The target is the serine/threonine-protein kinase RsbW from Eubacteriales.

Target sequence: MLLFKKEIVGANPQMVRGLVREIMECIESWHHLEEEEDYEFRLIINELIVNGIVHGNKCFDDKVLTVIVHALDDNTISICIRDQGGGFNYREIERGIFPCDSFLLLERGRGLKIVQSICDDIKFSKNGSWISVKKSIKS

Starting minibinder sequence: MYEKIADKILDEIRKTGKKLTDKEVFKFSMEYLKKNAGKFGVDFDDDVVRFAVQKEVFRLKDQ

In silico complex, binder last:
Amino acid sequence: MLLFKKEIVGANPQMVRGLVREIMECIESWHHLEEEEDYEFRLIINELIVNGIVHGNKCFDDKVLTVIVHALDDNTISICIRDQGGGFNYREIERGIFPCDSFLLLERGRGLKIVQSICDDIKFSKNGSWISVKKSIKS
Amino acid sequence: MYEKIADKILDEIRKTGKKLTDKEVFKFSMEYLKKNAGKFGVDFDDDVVRFAVQKEVFRLKDQ
């Protein structure tokens, strides 16, 4: 069952908080979350979106970020983030000006490490052009 | 910088004498921060605060 789908052109870090809120509202409308699960999902969603914006699309205003959330069964959620990155635009930004908010760049890679530890499964495709996370709700 | 908070959380985990899984570390850190955010002058309800603390905890525990 599709819970959330959004395609965003030129996504930037200032949008992340609002996107997390929208997605969490859809999940919570579908299934109750205990406080701990709420914080786990918020971190997962935040880090996946940031990864797609900053590391994938490199904040270019013509790139598309796709967010898809499915209920796989009564208590399992799949969160998929797809970007248009291939690694090449990120390297060009690193050689030039850093147009995006840099606080998440200082933390790069650590967020996905935490996601891997608190979800049931994480998969990557094509240089990380999309990331899929599965997580079961225990409550 | 949230490193000081993360150091304190890891100190409290070490006092338990238990070897926690990464998920248990995440839970402990969140509960500790919820109880003690006022002492550190931070807003527990701010997602940025929670995320930054967790990132520092996971960085320091792997050292």

All structures and outcomes described here are computed predictions, plausible but untested by experiment.

When E to R at position 31 is introduced into the starting binder, predicted binding improves. The glutamate, on the binder's second helix, has no stable partner, whereas the arginine forms a salt bridge with target E36, which binder K27 gives up. The likely gain is electrostatic, since a positive charge replaces a negative one beside an acidic stretch of the target. This design becomes the current lead.

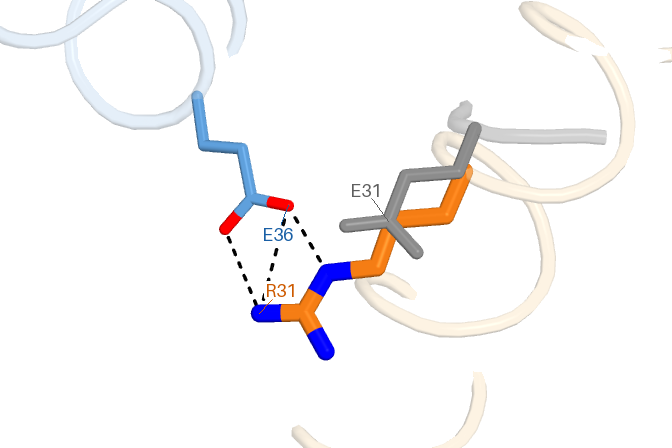
E to R at position 31 beside target E36, with the old side chain in gray, the new one in orange and the target in blue. Each close-up shows one of several predicted models, with close polar atoms joined by dashes; some don't hold up in repeat predictions, and the text doesn't count them.

The design with R to Q at position 50 is expected to bind less tightly than the current lead. Both side chains rest against target Y39 from the third helix. Glutamine removes a positive charge near target R42, and binder D46 gains a salt bridge with target R17. These changes look favorable, so the contacts do not explain the decline. The binder keeps R50.

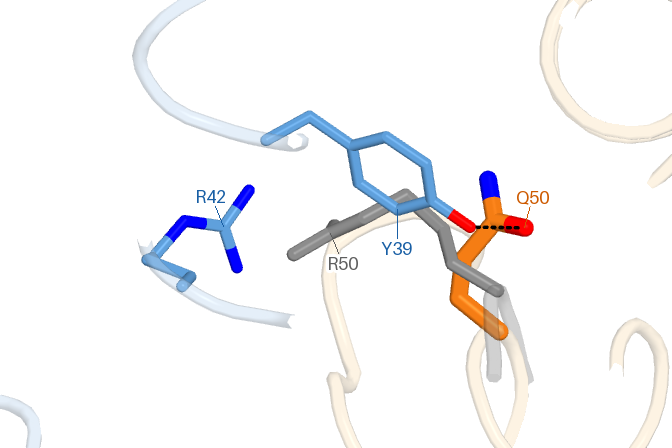
R to Q at position 50, with target Y39 and R42.

Combining R to E at position 31, F to Y at position 51 and Q to R at position 54 seems, in the model, to hurt binding severely. The binder can no longer be placed reliably on the target. In the lead, R31 pairs with target E36, F51 lies against target R42, L43 and N46, and Q54 grazes target I114. Reversing the charge or adding polar groups near nonpolar surface could each be costly, and none of the mutations is kept.

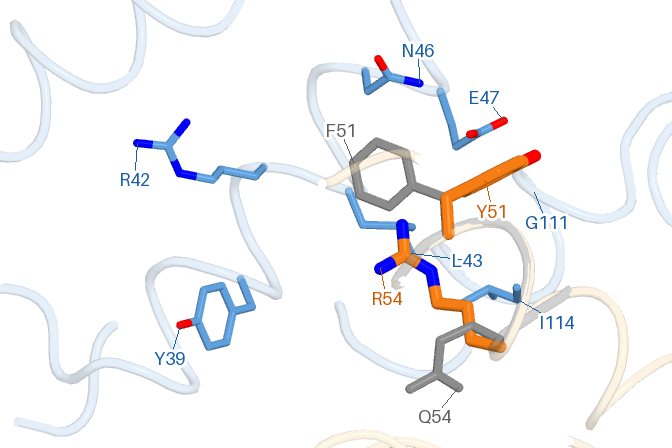
F to Y at position 51 and Q to R at position 54, laid onto the earlier design's pose near target R42, L43, N46 and I114.

When D to T at position 22, M to Y at position 30 and Q to L at position 54 enter the current lead, predicted binding declines sharply. Again no dependable complex emerges. The lead's M30 sits against target Y39, while its D22 and Q54 only brush the target. A rigid ring may fit poorly where flexible methionine lay, but the mutations cannot be judged separately. The lead is unchanged.

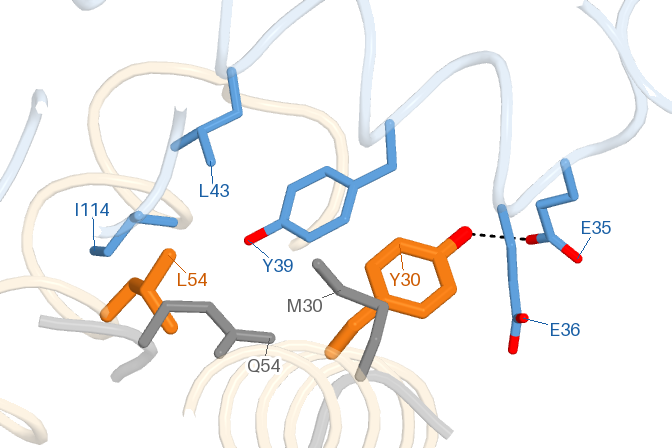
M to Y at position 30 and Q to L at position 54, with target Y39, L43 and I114.

The design with K to R at position 27, K to Y at position 55 and K to R at position 61 is predicted to bind more tightly than the current lead. Where binder K27 only skimmed target E36 and E40, arginine forms salt bridges with both, as its broad guanidinium group allows. Binder Y55 trades the lysine's salt bridge with target E47 for a hydrogen bond and lays its ring against target E47 and I114. Binder R61 has no lasting contact, whereas the lysine sat near the like charge of target K113. Any of these could contribute, and all three mutations pass into the new lead.

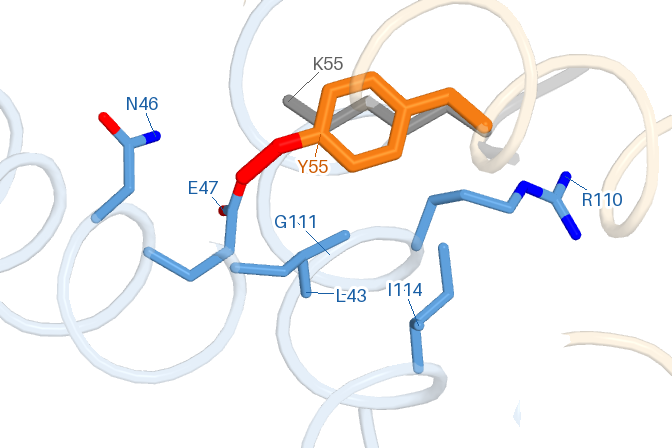
K to Y at position 55, with target E47, R110, G111 and I114.

Pairing D to E at position 22 with K to L at position 23 appears to weaken modelled binding greatly. Binder E22 keeps the aspartate's hydrogen bond and close contact with target S117. Binder L23 removes a positive charge near target K135 and settles against target E40 and I118, while the binder's Y55 shifts its packing from target E47 to G111. The longer glutamate may be hard to accommodate, but the contacts show no clear cause for so large a loss. The pair is dropped.

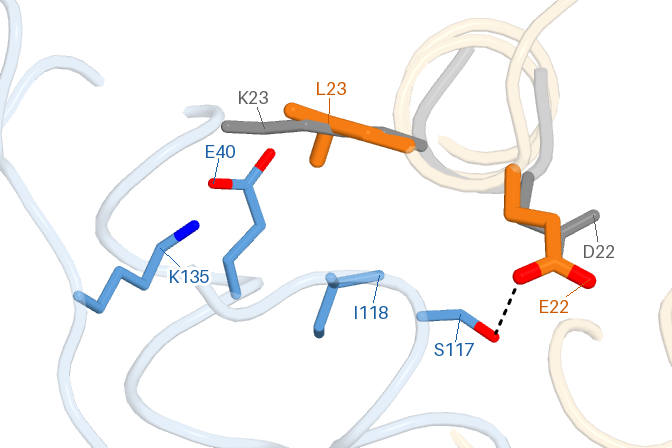
D to E at position 22 and K to L at position 23, with target E40, S117, I118 and K135.

When F to D at position 26, R to Y at position 31 and R to F at position 50 are introduced, computed binding falls steeply, and the binder's placement becomes uncertain. The lead's F26 nestles among target Y39, E40, L43, I114 and I118. Aspartate would bring a charge to this largely nonpolar patch, next to an acidic residue. That is a plausible cause, although the design also removes two arginines that single mutations have favored. The lead stands.

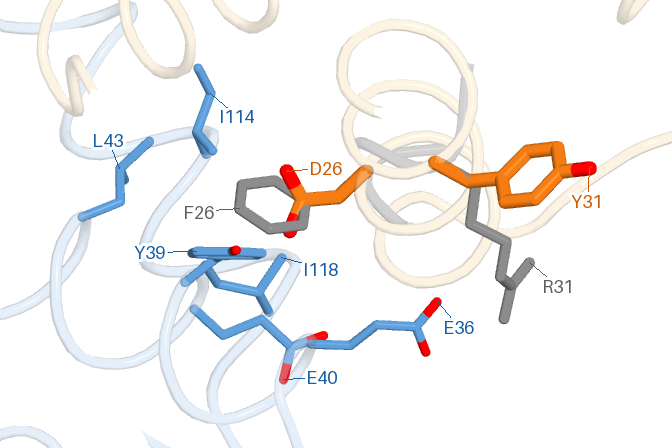
F to D at position 26 and R to Y at position 31, laid onto the earlier design's pose near target E36, Y39, E40, L43 and I118.

The design with D to G at position 22 and Q to V at position 54 should, by prediction, bind more tightly than the current lead. Glycine gives up the hydrogen bond to target S117 and only lightly meets that residue and I118. Valine lies against target I114, whereas glutamine lay against target L43, and binder F26 loses its contact with I114. Less bulk at one site and a compact nonpolar group at the other may let the helices seat better, though their shares are unknown. This design becomes the lead.

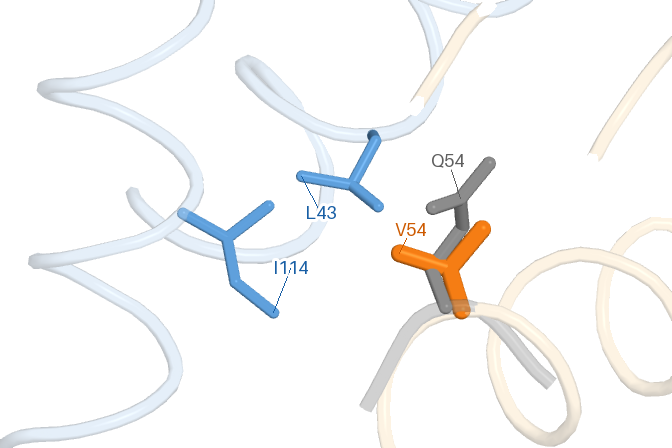
Q to V at position 54, with target L43 and I114.

On its own, K to L at position 23 seems neutral for predicted binding. Leucine removes a charge close to target K135 and K138 and contacts target E40 and I118, but binder R27 loses its salt bridge with target E36, so the effects may cancel. The result casts suspicion on binder E22 in the earlier pairing, although the lead has since changed. The binder retains K23.

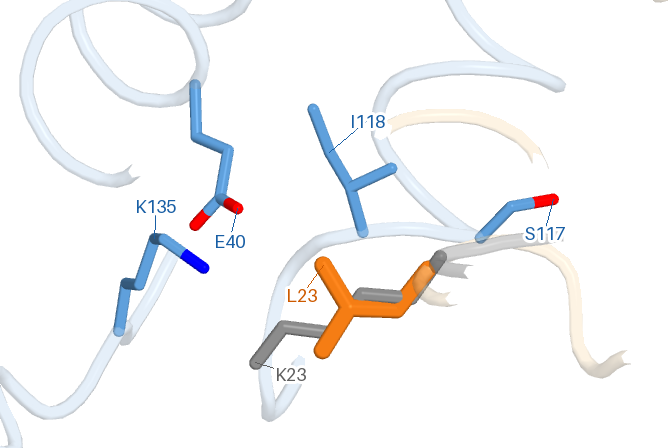
K to L at position 23, with target E40, S117, I118 and K135.

When K to L at position 23 is introduced together with L to I at position 60, predicted binding holds steady. Binder L23 makes the same exchange of contacts as before. Neither side chain at position 60 engages the target consistently, which fits the lack of any added effect. Neither mutation is adopted.

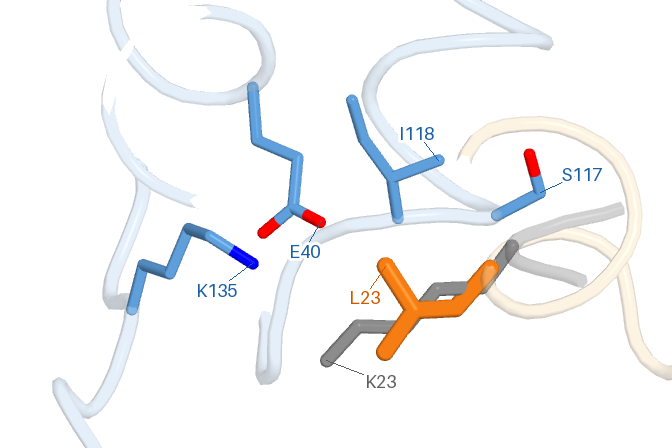
K to L at position 23 in the double mutant, with target E40, I118 and K135.

The design with G to K at position 38 is expected to bind about as well as the current lead. This position on the second helix has no stable target contact with either residue, so the added charge apparently finds no partner. The binder's G38 stays.

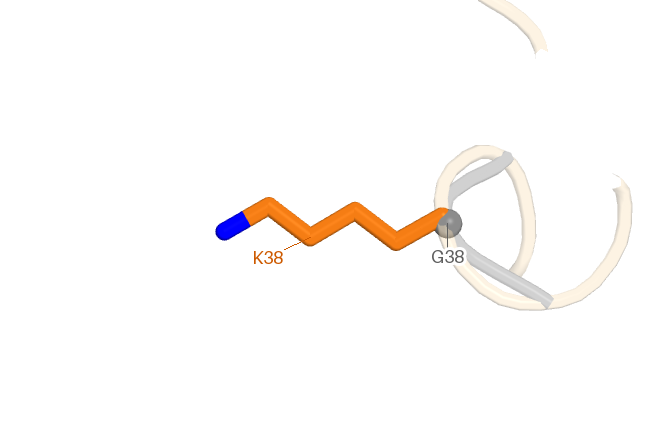
G to K at position 38, with no target residue near enough to be drawn.

Together, R to K at position 50 and V to F at position 54 seem to damage predicted binding badly. Lysine retains little of the arginine's contact with target Y39. Phenylalanine reaches target L43 as well as I114, but binder F26 loses target I118, which binder K23 now touches. The large ring may disturb the seating of the helices, the looser contact with Y39 may matter, or both. The design is set aside.

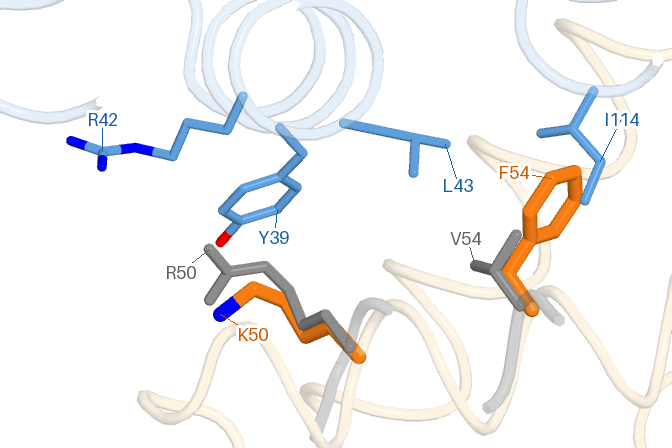
R to K at position 50 and V to F at position 54, with target Y39, R42, L43 and I114.

When K to N at position 23 and R to V at position 59 enter the current lead, modelled binding drops by a wide margin. Binder N23 forms a hydrogen bond with target E40, and its backbone bonds to the backbone of target S117. Binder V59 touches target R110 as the arginine did, and binder D62 gains a salt bridge with target K113. These apparent gains leave the loss unexplained, and the lead remains as it was.

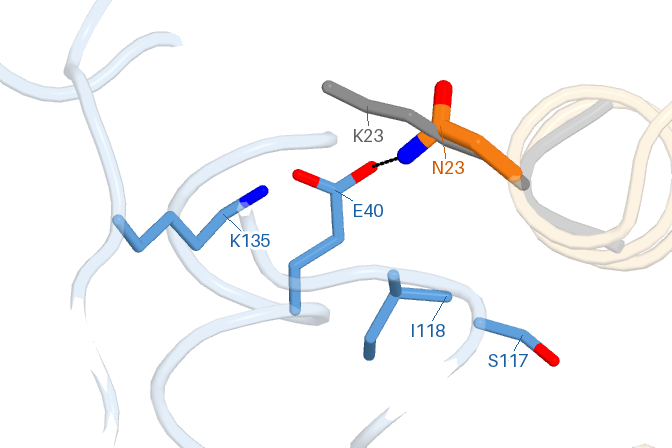
K to N at position 23, with target E40, S117, I118 and K135.

The design with R to A at position 14, K to L at position 23 and V to I at position 54 is predicted to bind about as well as the current lead. Position 14, on the first helix, has no regular target contact before or after. Binder L23 again meets target E40 and I118 while the bridge from binder R27 to target E36 is lost. Binder I54 leans on target L43 instead of I114, suggesting that either branched aliphatic residue can serve here. Nothing is carried forward.

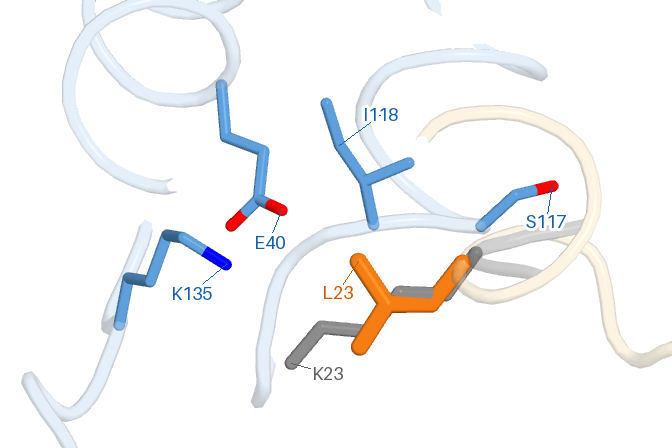
K to L at position 23 in the triple mutant, with target E40, I118 and K135.

Combining G to D at position 22 with Y to A at position 55 appears to reduce predicted binding. Aspartate regains contact with target S117, though without its earlier hydrogen bond. Alanine loses the tyrosine's hydrogen bond to target E47 and scarcely reaches target R110 and I114. The missing ring is a reasonable explanation, but renewed bulk at position 22 may also count. The lead keeps G22 and Y55.

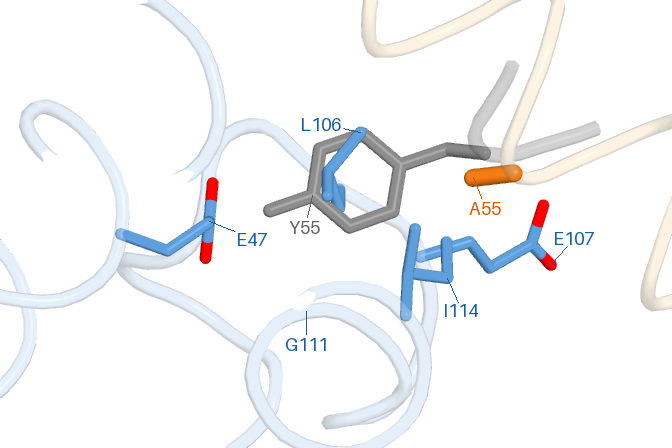
Y to A at position 55, with target E47, G111 and I114.

When G to V at position 22 is introduced alone, predicted binding declines sharply. Valine presses against target S117, and binder K23 gains contact with target I118. Meanwhile binder F26 parts from target I118 and binder V54 from target I114. The branched side chain probably acts as a wedge, making a local contact at the expense of nonpolar packing nearby. Glycine is retained.

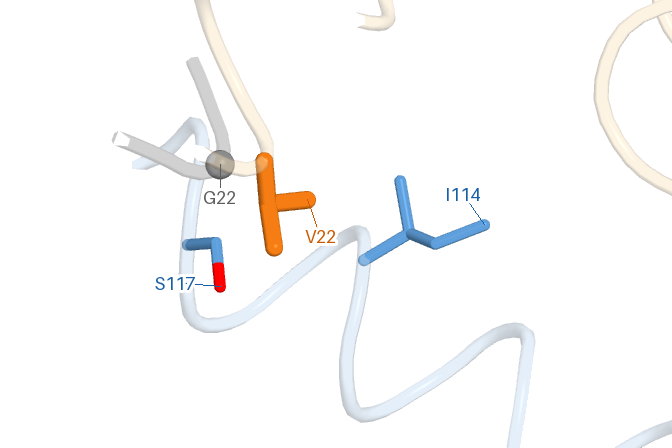
G to V at position 22, with target I114 and S117.

The design with R to E at position 27, R to E at position 31 and Y to V at position 55 is expected to bind far less tightly than the current lead. No trustworthy bound arrangement is found. The lead's R27 pairs with target E36 and E40, and its R31 with E36, so glutamates would probably be repelled there. Valine also lacks the hydroxyl that binder Y55 offers target E47. The individual costs cannot be separated, and the mutations are discarded.

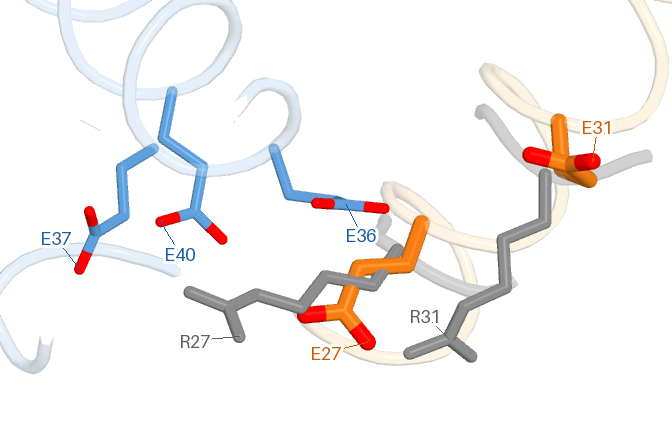
R to E at positions 27 and 31, with target E36, E37 and E40.

The best design overall is the current lead, which is predicted to bind far better than the starting binder and has a confidently modelled interface. It carries D to G at position 22, K to R at position 27, E to R at position 31, Q to V at position 54, K to Y at position 55 and K to R at position 61.

Final sequence: MYEKIADKILDEIRKTGKKLTGKEVFRFSMRYLKKNAGKFGVDFDDDVVRFAVVYEVFRLRDQ

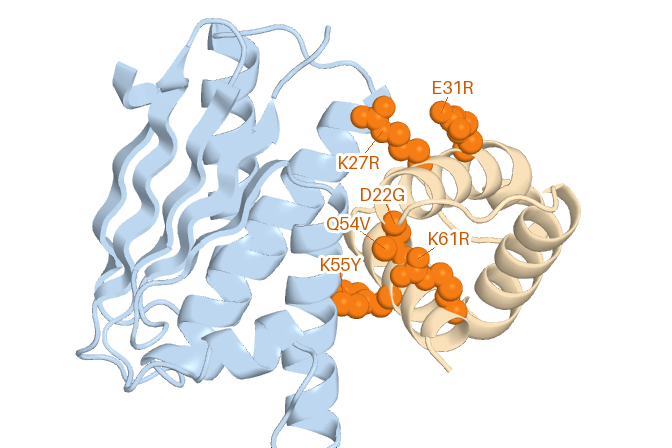
The whole final complex, with the target in pale blue, the binder in pale orange and the side chains that differ from the start as orange spheres.

Against this target, the predictions favor a nonpolar center presented by the binder's second and third helices. Binder F26 covers target Y39, E40, L43 and I118, while binder M30, F44 and R50 gather around target Y39. Binder F51 meets target R42, L43 and N46, and binder V54, Y55 and F58 share target I114. Several of these are supported by their contacts rather than by separate mutations. Arginine is preferred to glutamine at position 50, position 54 accepts valine or isoleucine, and tyrosine at position 55 combines packing with a hydrogen bond to target E47.

Around that center, the predictions favor positive side chains facing the target's acidic E35, E36 and E40, supplied by binder R27, R31 and K34, with the most direct evidence for R31. Binder D47 provides the opposite pairing with target R42. Position 22 appears best kept as small as glycine, while leucine at position 23 and the changes tried at positions 14, 38 and 60 make little difference. The clearest thing to avoid is a branched side chain such as valine at position 22. Designs with several mutations also argue, less directly, against acidic residues at positions 26 and 27 and a large or charged residue at position 54. An added contact is no assurance of better predicted binding, particularly when existing nonpolar packing is lost alongside it.